Mutating an antibody against a SnoaL-like protein

The target was a SnoaL-like domain-containing protein from Actinomycetes: MPENPAALFRRATDLLLAHDMAGFTALYADDAVMEFPFVPPGWPQRLEGREAVESYLDGYTDRFDIQRVLDLVVHETTDPQVIVAELAIGGRVLPSGEAYTARYVAVLTVADDRIRHYRDYWNPLPLVAGTTGGSWGPSSPGTPVEGGNA

The starting antibody Fv, numbered sequentially along its heavy (H:) and light (L:) chains, was: VH: QVQLVQSGAEVKKPGASVKVSCKASGYITDNTAISWVRQAPGQGIEWMGWIILYNGRANYAQKVQGRVTMTTDRSTSTAYMDLRSLRSDDTAVYYCAREQAYELFGELRRVLSNVWGQGTTVTVSS VL: DVVMTQSPLSLPVTLGQPASISCRSSQSLVDSKGRTDLNWFQQRPGQSPRRLIYKVSKRDSGVPDRFSGSGSGTDFTLKISRVEAEDVGFYYCMQSTYPHDTFGGGTKVEIK

Computed backbone of the complex, before any changes:
């Protein structure tokens, strides 16, 4: 049976908690697009195709140990293929072991049991400000480890 | 969809320069890079280099190092390959290709794509 | 630069029969993290190159499943399980594991 988008997103979250990056990337369609609308210059803005998503996630678990979901709210939309998810996660930055938390909004389009489009609205303000204090955890793969995160 | 349109054919004399353009259309980001290859008549494909559109960072093949300059014009989404001191063995079809390129954890990541320009024939003859 | 050597240079095949192309690198294409970026390209007559295979064995989007890649270290193979008329053209291996991408010399596939 086709999996609804909310169930697929929860399964994606479980794969991240299990550090199963191969399983996570397999949820993306061959031509999937992943976007990051709120990134500073020089950061990845758009990844086209599953190959690009795989490349982006390569080495992610060497840097970030996602340990728990602190909050998850999924909003269905008038398009049954599209959901909006509010997610908060907690874990540790590696190798320092410093604790981090992150909250973000994701907009997903799901078809044929695959993610077709993933738009990650993570908050770059702590990174841009450079002064927001101690540990700053990633909201998504590829978040920098400099500044307050290390 | 991204499409790449290259400038038209050129006939040059030895010692001259040629500048081939590659205009990208569709969705373009800071992560877009353009690779350049060439193919001499009856020969295989030779990589020449790449350039990142956002910051103009380029990397060139050793065989053409010192004779090639790759540039970008972000306002027109166009990459250029300028080859100087032309020789007869520079006669080739020159292709541009789209890549995705970005830095993560101090490592440059490149993802090749199947978006190619139509090719530009450059003939170098006296 | 890494030298890529292909064989055969010319491969006449019968329509509907398999074809196999070999590629050898001058050094191992396995990097310090165990990654291998060996690619296969197709160039049909009069057309731009098209990538078929990346990371040794992964088919690019839209590539028919009759194309497969295999190999490790220094030795790699592209196979076409049943050649079709549209498969006529040149095939190139290309490594992007190490700086300065390098192509093999090419293999011409043609129908007998």
């Amino acid at each position: 049976m086709p999996e609804n988008p909310a169930a697929l997103f929860r399964r994606a979250t479980d794969l991240l908690l299990a550090h199963d990056m191969a399983g996570f990337t397999a949820l993306y369609a061959d031509d999937a697009v992943m976007e990051f609308p709120f990134v500073p210059p020089g950061w990845p803005q758009r990844l086209e195709g599953r190959e690009a998503v795989e490349s982006y996630l390569d080495g992610y678990t060497d840097r970030f140990d996602i340990q728990r979901v602190l909050d998850l709210v999924v909003h269905e939309t008038t398009d049954p293929q599209v959901i909006v998810a509010e997610l908060a996660i907690g874990g540790r930055v590696l190798p320092s072991g410093e604790a981090y938390t992150a909250r973000y909004v994701a907009v997903l389009t799901v078809a044929d049991d695959r993610i077709r489009h993933y738009r990650d609205y993570w908050n770059p303000l702590p990174l841009v400000a450079g002064t927001t204090g101690g540990s700053w955890g990633p909201s998504s793969p590829g978040t920098p480890v400099e500044g307050g995160n290390a | 969809q991204v499409q790449l349109v290259q400038s038209g054919a050129e006939v040059k004399k030895p010692g001259a320069s040629v500048k081939v353009s590659c205009k990208a259309s569709g969705y373009i980001t800071d992560n877009t890079a353009i690779s350049w290859v060439r193919q001499a008549p009856g020969q295989g494909i030779e990589w020449m280099g790449w350039i990142i559109l956002y910051n103009g960072r380029a990397n060139y093949a050793q065989k053409v190092q010192g004779r090639v300059t790759m540039t970008t014009d972000r306002s027109t989404s166009t990459a250029y390959m300028d080859l100087r001191s032309l020789r007869s063995d520079d006669t080739a079809v020159y292709y541009c290709a789209r890549e995705q390129a970005y830095e993560l954890f101090g490592e440059l990541r490149r993802v090749l794509s199947n978006v190619w320009g139509q090719g530009t024939t450059v003939t170098v003859s006296s | 630069d890494v030298v890529m050597t292909q064989s055969p240079l010319s491969l006449p095949v019968t329509l509907g029969q398999p074809a196999s192309i070999s590629c050898r690198s001058s050094q191992s294409l396995v990097d310090s993290k165990g990654r291998t970026d060996l690619n296969w390209f197709q160039q049909r007559p009069g057309q731009s190159p098209r990538r078929l295979i990346y990371k040794v064995s992964k088919r690019d989007s839209g590539v028919p499943d009759r194309f497969s890649g295999s190999g490790s270290g220094t030795d790699f193979t592209l196979k076409i399980s049943r050649v079709e008329a549209e498969d006529v053209g040149f095939y190139y291996c290309m490594q992007s594991t190490y700086p300065h991408d390098t192509f093999g010399g090419g293999t011409k596939v043609e129908i007998k």

All structures and binding outcomes here were computed, and none was measured.

The modeled complex suggested that H:Y54G loosened binding relative to the starting design, the initial incumbent. In CDR-H2, the tyrosine had rested against the target's P41 and G42 (target residues carry no prefix). Glycine made no steady contact, probably because it had no side chain to cover that loop, and L:K33 ended up near the like-charged R63. The mutation was dropped.

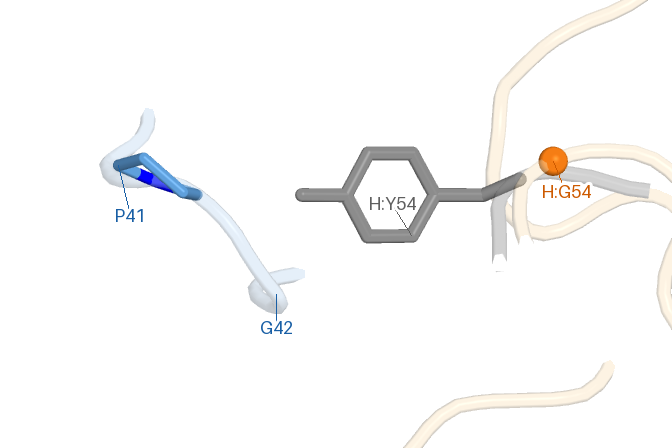
H:Y54G beside P41 and G42, with the old side chain in gray, the new one in orange and target residues in blue. Only one of the repeated predictions is pictured each time, with dashes for its possible hydrogen bonds; the text follows the consensus of the predictions, so the two can differ.

With H:E103Y, H:R109K and L:D37Q, the predicted hold on the target tightened. In CDR-H3, H:Y103 brushed G42 and P44, where glutamate had made no steady contact. H:K109 gave up the arginine's hydrogen bonds to the backbone of S55 and D58, while position L:37 stayed out of contact. Elsewhere H:Y102 lost its packing with Y56, but H:L104 reached G59, L:K33 met D62, and L:R35 formed a salt bridge with D62. Shedding two acidic residues may have suited this acidic surface, though no single mutation could be credited. This mutant became the incumbent.

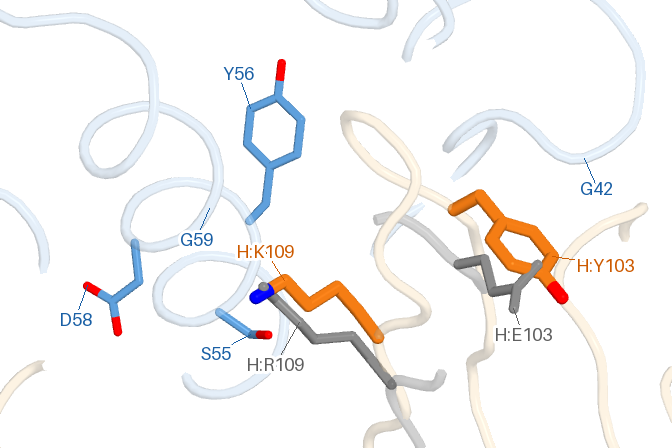
H:R109K and H:E103Y with G42, S55, Y56, D58 and G59.

The mutant carrying H:Y54I, H:Y103P and L:Y54L was predicted to associate far less readily than the incumbent. The three tyrosines had lain by P41, by G42 and P44, and against E51, respectively. Without them no reliable binding pose emerged. Proline may have distorted CDR-H3, but any of the changes could have been responsible, and none was kept.

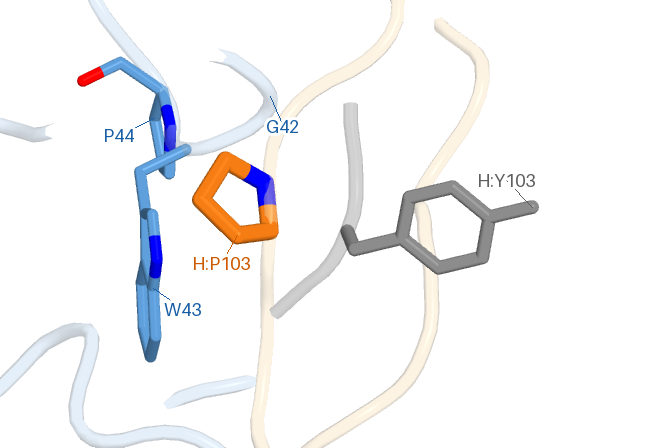
H:Y103P, laid onto the earlier design's pose, with G42, W43 and P44.

The H:L112K mutant was expected to bind more avidly than the incumbent. Both leucine and lysine only grazed E51 from this CDR-H3 position. H:Y102 regained its packing with Y56, while H:D30 lost its packing with Q45. Extra positive charge near an acidic helix may have helped, but the lysine formed no salt bridge, and the contacts did not really explain the gain. H:L112K was carried forward.

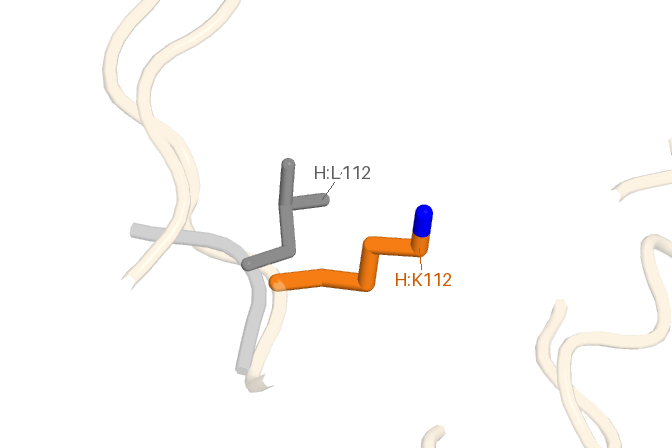
H:L112K, with no target residue close enough to be drawn.

The model suggested that H:R98H, H:F105M and H:G106S, all in CDR-H3, together loosened binding. Histidine, shorter and mostly uncharged, lost the arginine's salt bridge to E48. H:F105 had nestled among Y60, R63, F64 and P141; methionine kept R63 and F64 but traded the others for W136. Position H:106 made no steady contact either way. The lost bridge and the lost ring were both plausible causes, and the incumbent stayed.

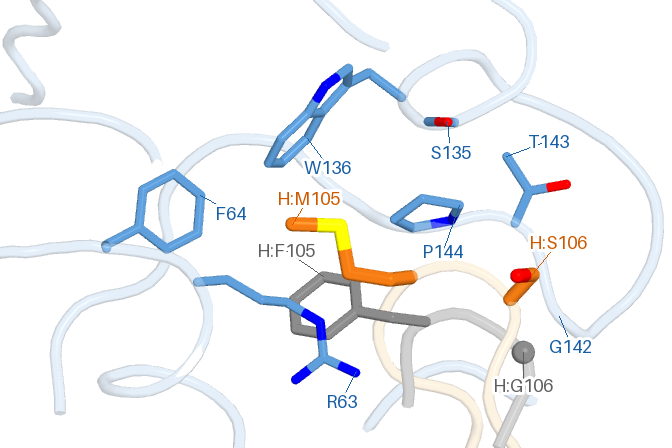
H:F105M and H:G106S with R63, F64, W136 and nearby target residues.

With H:I28T, H:Y103K and L:R35K, the computed hold weakened. Position H:28 remained out of contact. In the incumbent, H:Y103 lay against G42 and shared a backbone hydrogen bond with it, whereas lysine turned toward G148 and N149. In CDR-L1, L:R35 had formed salt bridges with D58 and D62, but lysine merely brushed D58, perhaps because arginine's broad charged tip spans neighboring acids better. L:K33 also left D62. Gains by H:D30 at Q45 and H:F105 at G59 evidently did not compensate, and the set was discarded.

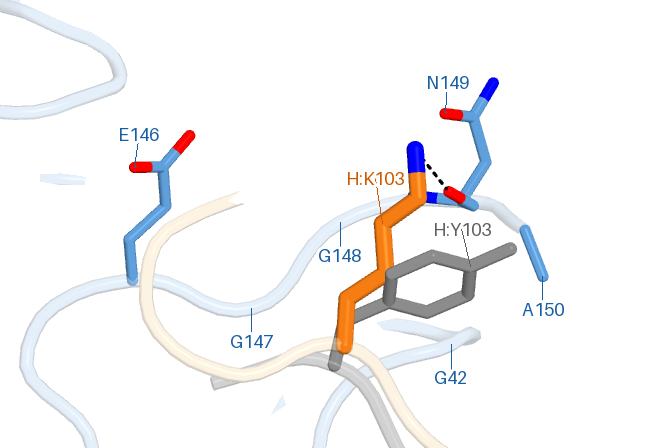
H:Y103K with G42 and the target's tail, including G148 and N149.

The H:Y103H variant was predicted to associate about as readily as the incumbent. Histidine lost the tyrosine's packing against G42 but preserved the backbone hydrogen bond, suggesting that a smaller ring could hold the main chain in place just as well. The incumbent kept its tyrosine.

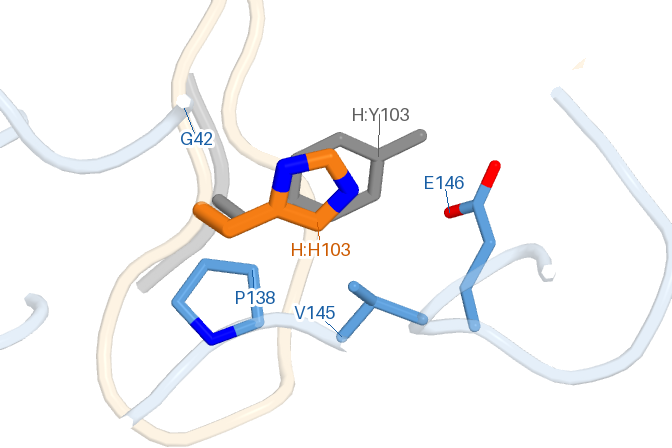
H:Y103H with G42, P138, V145 and E146.

The H:F105Y mutant was expected to bind less avidly than the incumbent. Tyrosine retained R63 and F64 but exchanged Y60 and P141 for S139. H:Y103 lost its hydrogen bond to G42, and H:N31 lost its bond to the W43 backbone and its packing with Q45, although H:D30 settled against Q45 and H:K109 gained a salt bridge to D58. The added hydroxyl probably fitted poorly in a largely nonpolar spot and shifted the loop. Phenylalanine stayed.

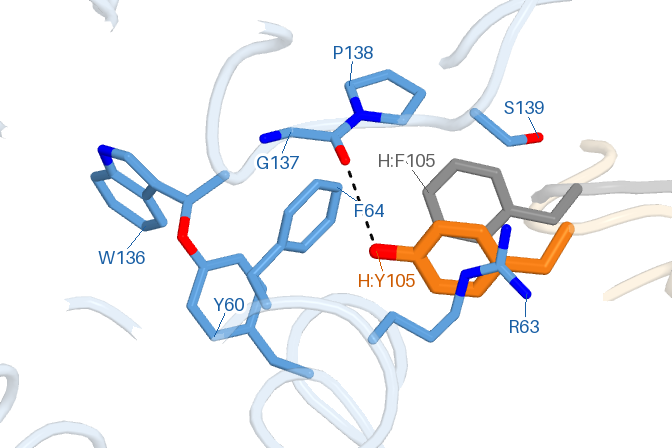
H:F105Y with Y60, R63, F64 and the stretch from W136 to S139.

The modeled complex suggested that H:Y103K on its own loosened binding. Lysine only skimmed G42 and P44, and the backbone hydrogen bond disappeared. H:D30 gained packing with Q45, but H:Y54, H:Y102 and H:F105 lost theirs with G42, Y56 and Y60, respectively. Since tyrosine and histidine had performed alike, a ring here seemed to steady the surrounding interface better than a flexible, charged chain. The mutation was not kept.

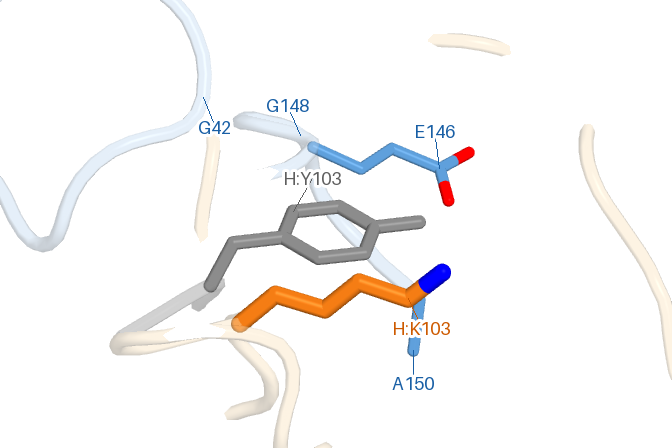
H:Y103K with G42, E146, G148 and A150.

With H:V111W, the predicted hold loosened sharply. This CDR-H3 valine had sat against E51 and A52 on the target's helix. Tryptophan kept both and added L47, so the contacts alone did not explain the drop. The bulky ring may have crowded a space sized for a small side chain. Valine was retained.

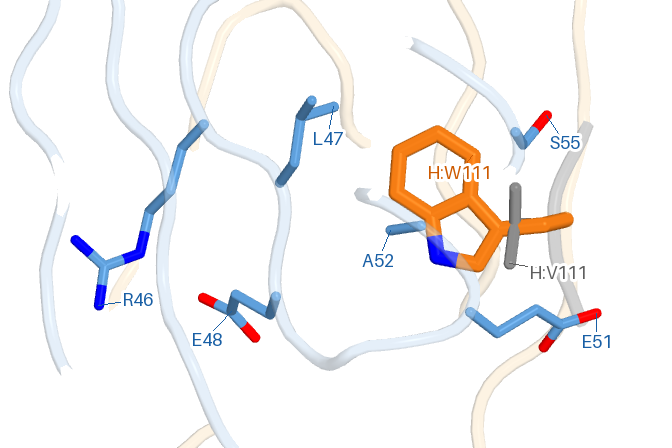
H:V111W with L47, E51, A52 and their neighbors.

The combination of H:D30E, H:R98G and H:G106Y was predicted to associate much less readily than the incumbent. In CDR-H1, H:E30 still hydrogen-bonded to Q45 and now leaned on it too. H:Y106 reached P138 and S140, which glycine had not, bonding to the S140 backbone, and H:F105 gained W43. However, H:G98 abolished the E48 salt bridge, while H:N31 and H:Y54 lost packing with Q45 and G42. Both mutants lacking H:R98 had now fared worse, which pointed to that bridge without isolating it. The incumbent stood.

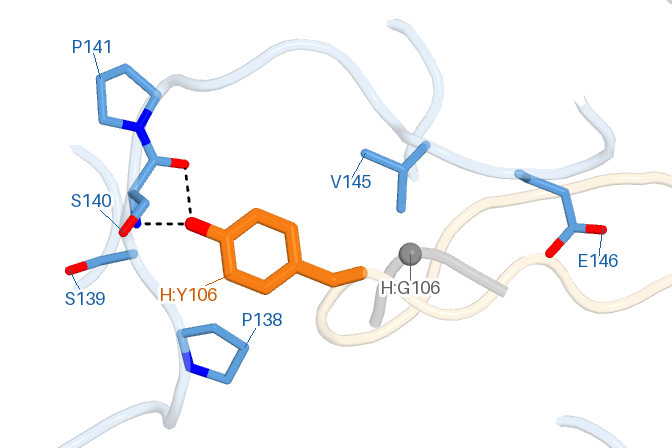
H:G106Y with P138, S139, S140 and nearby tail residues.

The mutant with H:Y102D, H:K109H and L:S61Q was expected to bind far less avidly, and it yielded no dependable pose. H:Y102 had fitted among P44, L47 and Y56, hydrogen-bonding to the Y56 backbone, whereas H:K109 and L:S61 had only grazed G59 and D30. A small, charged aspartate in that hydrophobic patch was the likeliest culprit, though it was not tested alone. All three were dropped.

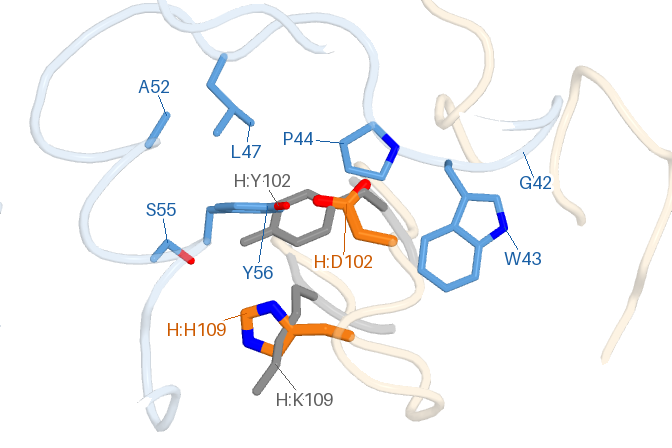
H:Y102D and H:K109H with P44, L47, Y56 and surrounding target residues.

The model suggested that H:T29L, H:Q100M and L:Y54H weakened binding. H:L29 kept the threonine's contact with R46 but lost Q45. H:M100 touched L47, E48 and A52, yet could not reproduce the glutamine's hydrogen bond to the E48 backbone. L:H54 met E51 as tyrosine had. H:D30 gained packing with Q45, but H:N31 lost its contacts with W43 and P44, and L:D60 came near the like-charged E51. The lost hydrogen bonds may have outweighed the extra packing, and the incumbent remained.

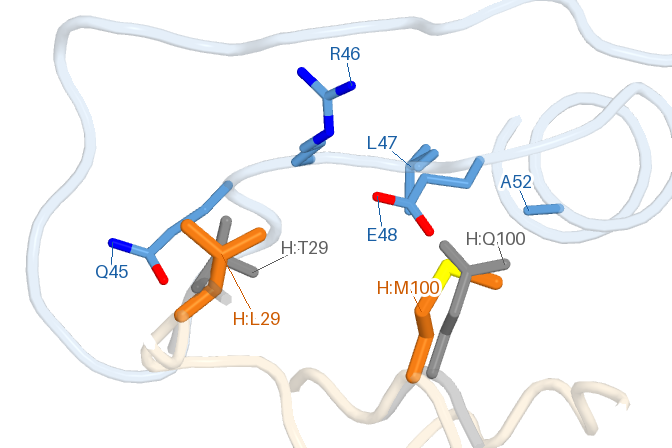
H:Q100M and H:T29L with Q45, R46, L47, E48 and A52.

With H:I28V, H:A58T and H:Y102W, the predicted hold tightened. Positions H:28 and H:58 made no steady contact before or after. Tryptophan gave up the hydrogen bond to the Y56 backbone but kept P44, L47 and Y56 and extended to A52 and S55, while H:L104 gained W43 and P44. The larger ring probably filled the hydrophobic patch more fully, although its companions may have contributed indirectly. All three were kept.

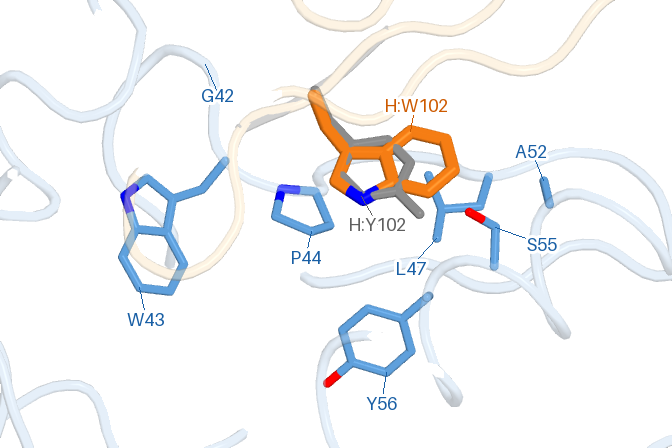
H:Y102W with P44, L47, A52, S55, Y56 and their neighbors.

That mutant was the best overall, with a confidently modeled interface and far better predicted binding than the start. It carried H:I28V, H:A58T, H:Y102W, H:E103Y, H:R109K, H:L112K and L:D37Q: VH: QVQLVQSGAEVKKPGASVKVSCKASGYVTDNTAISWVRQAPGQGIEWMGWIILYNGRTNYAQKVQGRVTMTTDRSTSTAYMDLRSLRSDDTAVYYCAREQAWYLFGELKRVKSNVWGQGTTVTVSS VL: DVVMTQSPLSLPVTLGQPASISCRSSQSLVDSKGRTQLNWFQQRPGQSPRRLIYKVSKRDSGVPDRFSGSGSGTDFTLKISRVEAEDVGFYYCMQSTYPHDTFGGGTKVEIK

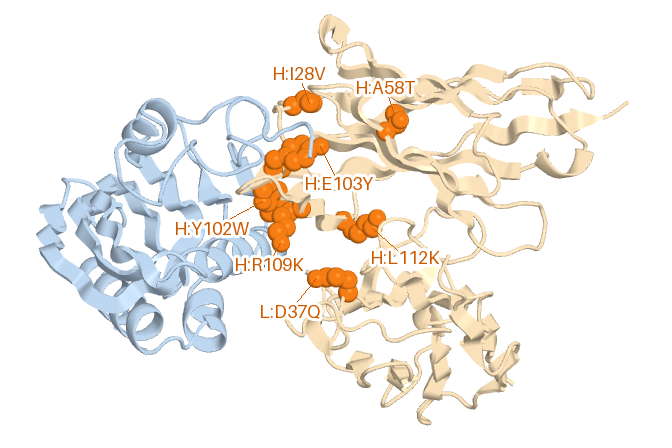
The whole final complex, with the target in pale blue, the binder in pale orange and side chains that differ from the start as orange spheres.

Against this target, the predictions favored a hydrophobic CDR-H3 center: a large aromatic at H:102 for P44, L47 and Y56, leucine beside it at H:104, and phenylalanine at H:105 for Y60, R63 and F64. They also favored tyrosine or histidine at H:103 and tyrosine at H:54 along the loop around G42, and a compact valine at H:111.

Around that center, the best models used polar side chains at H:31 and H:100 to bond with the target's backbone, and positive ones to meet its acids: H:R98 for E48, L:R51 for E51, L:K55 and L:K58 for E54, and L:R35 for D58 and D62. The changes to avoid, by these predictions, were glycine at H:54, lysine at H:103, tyrosine at H:105 and tryptophan at H:111. Losing the arginines at H:98 or L:35, or putting an acid at H:102, also looked costly, though only as part of combined mutations.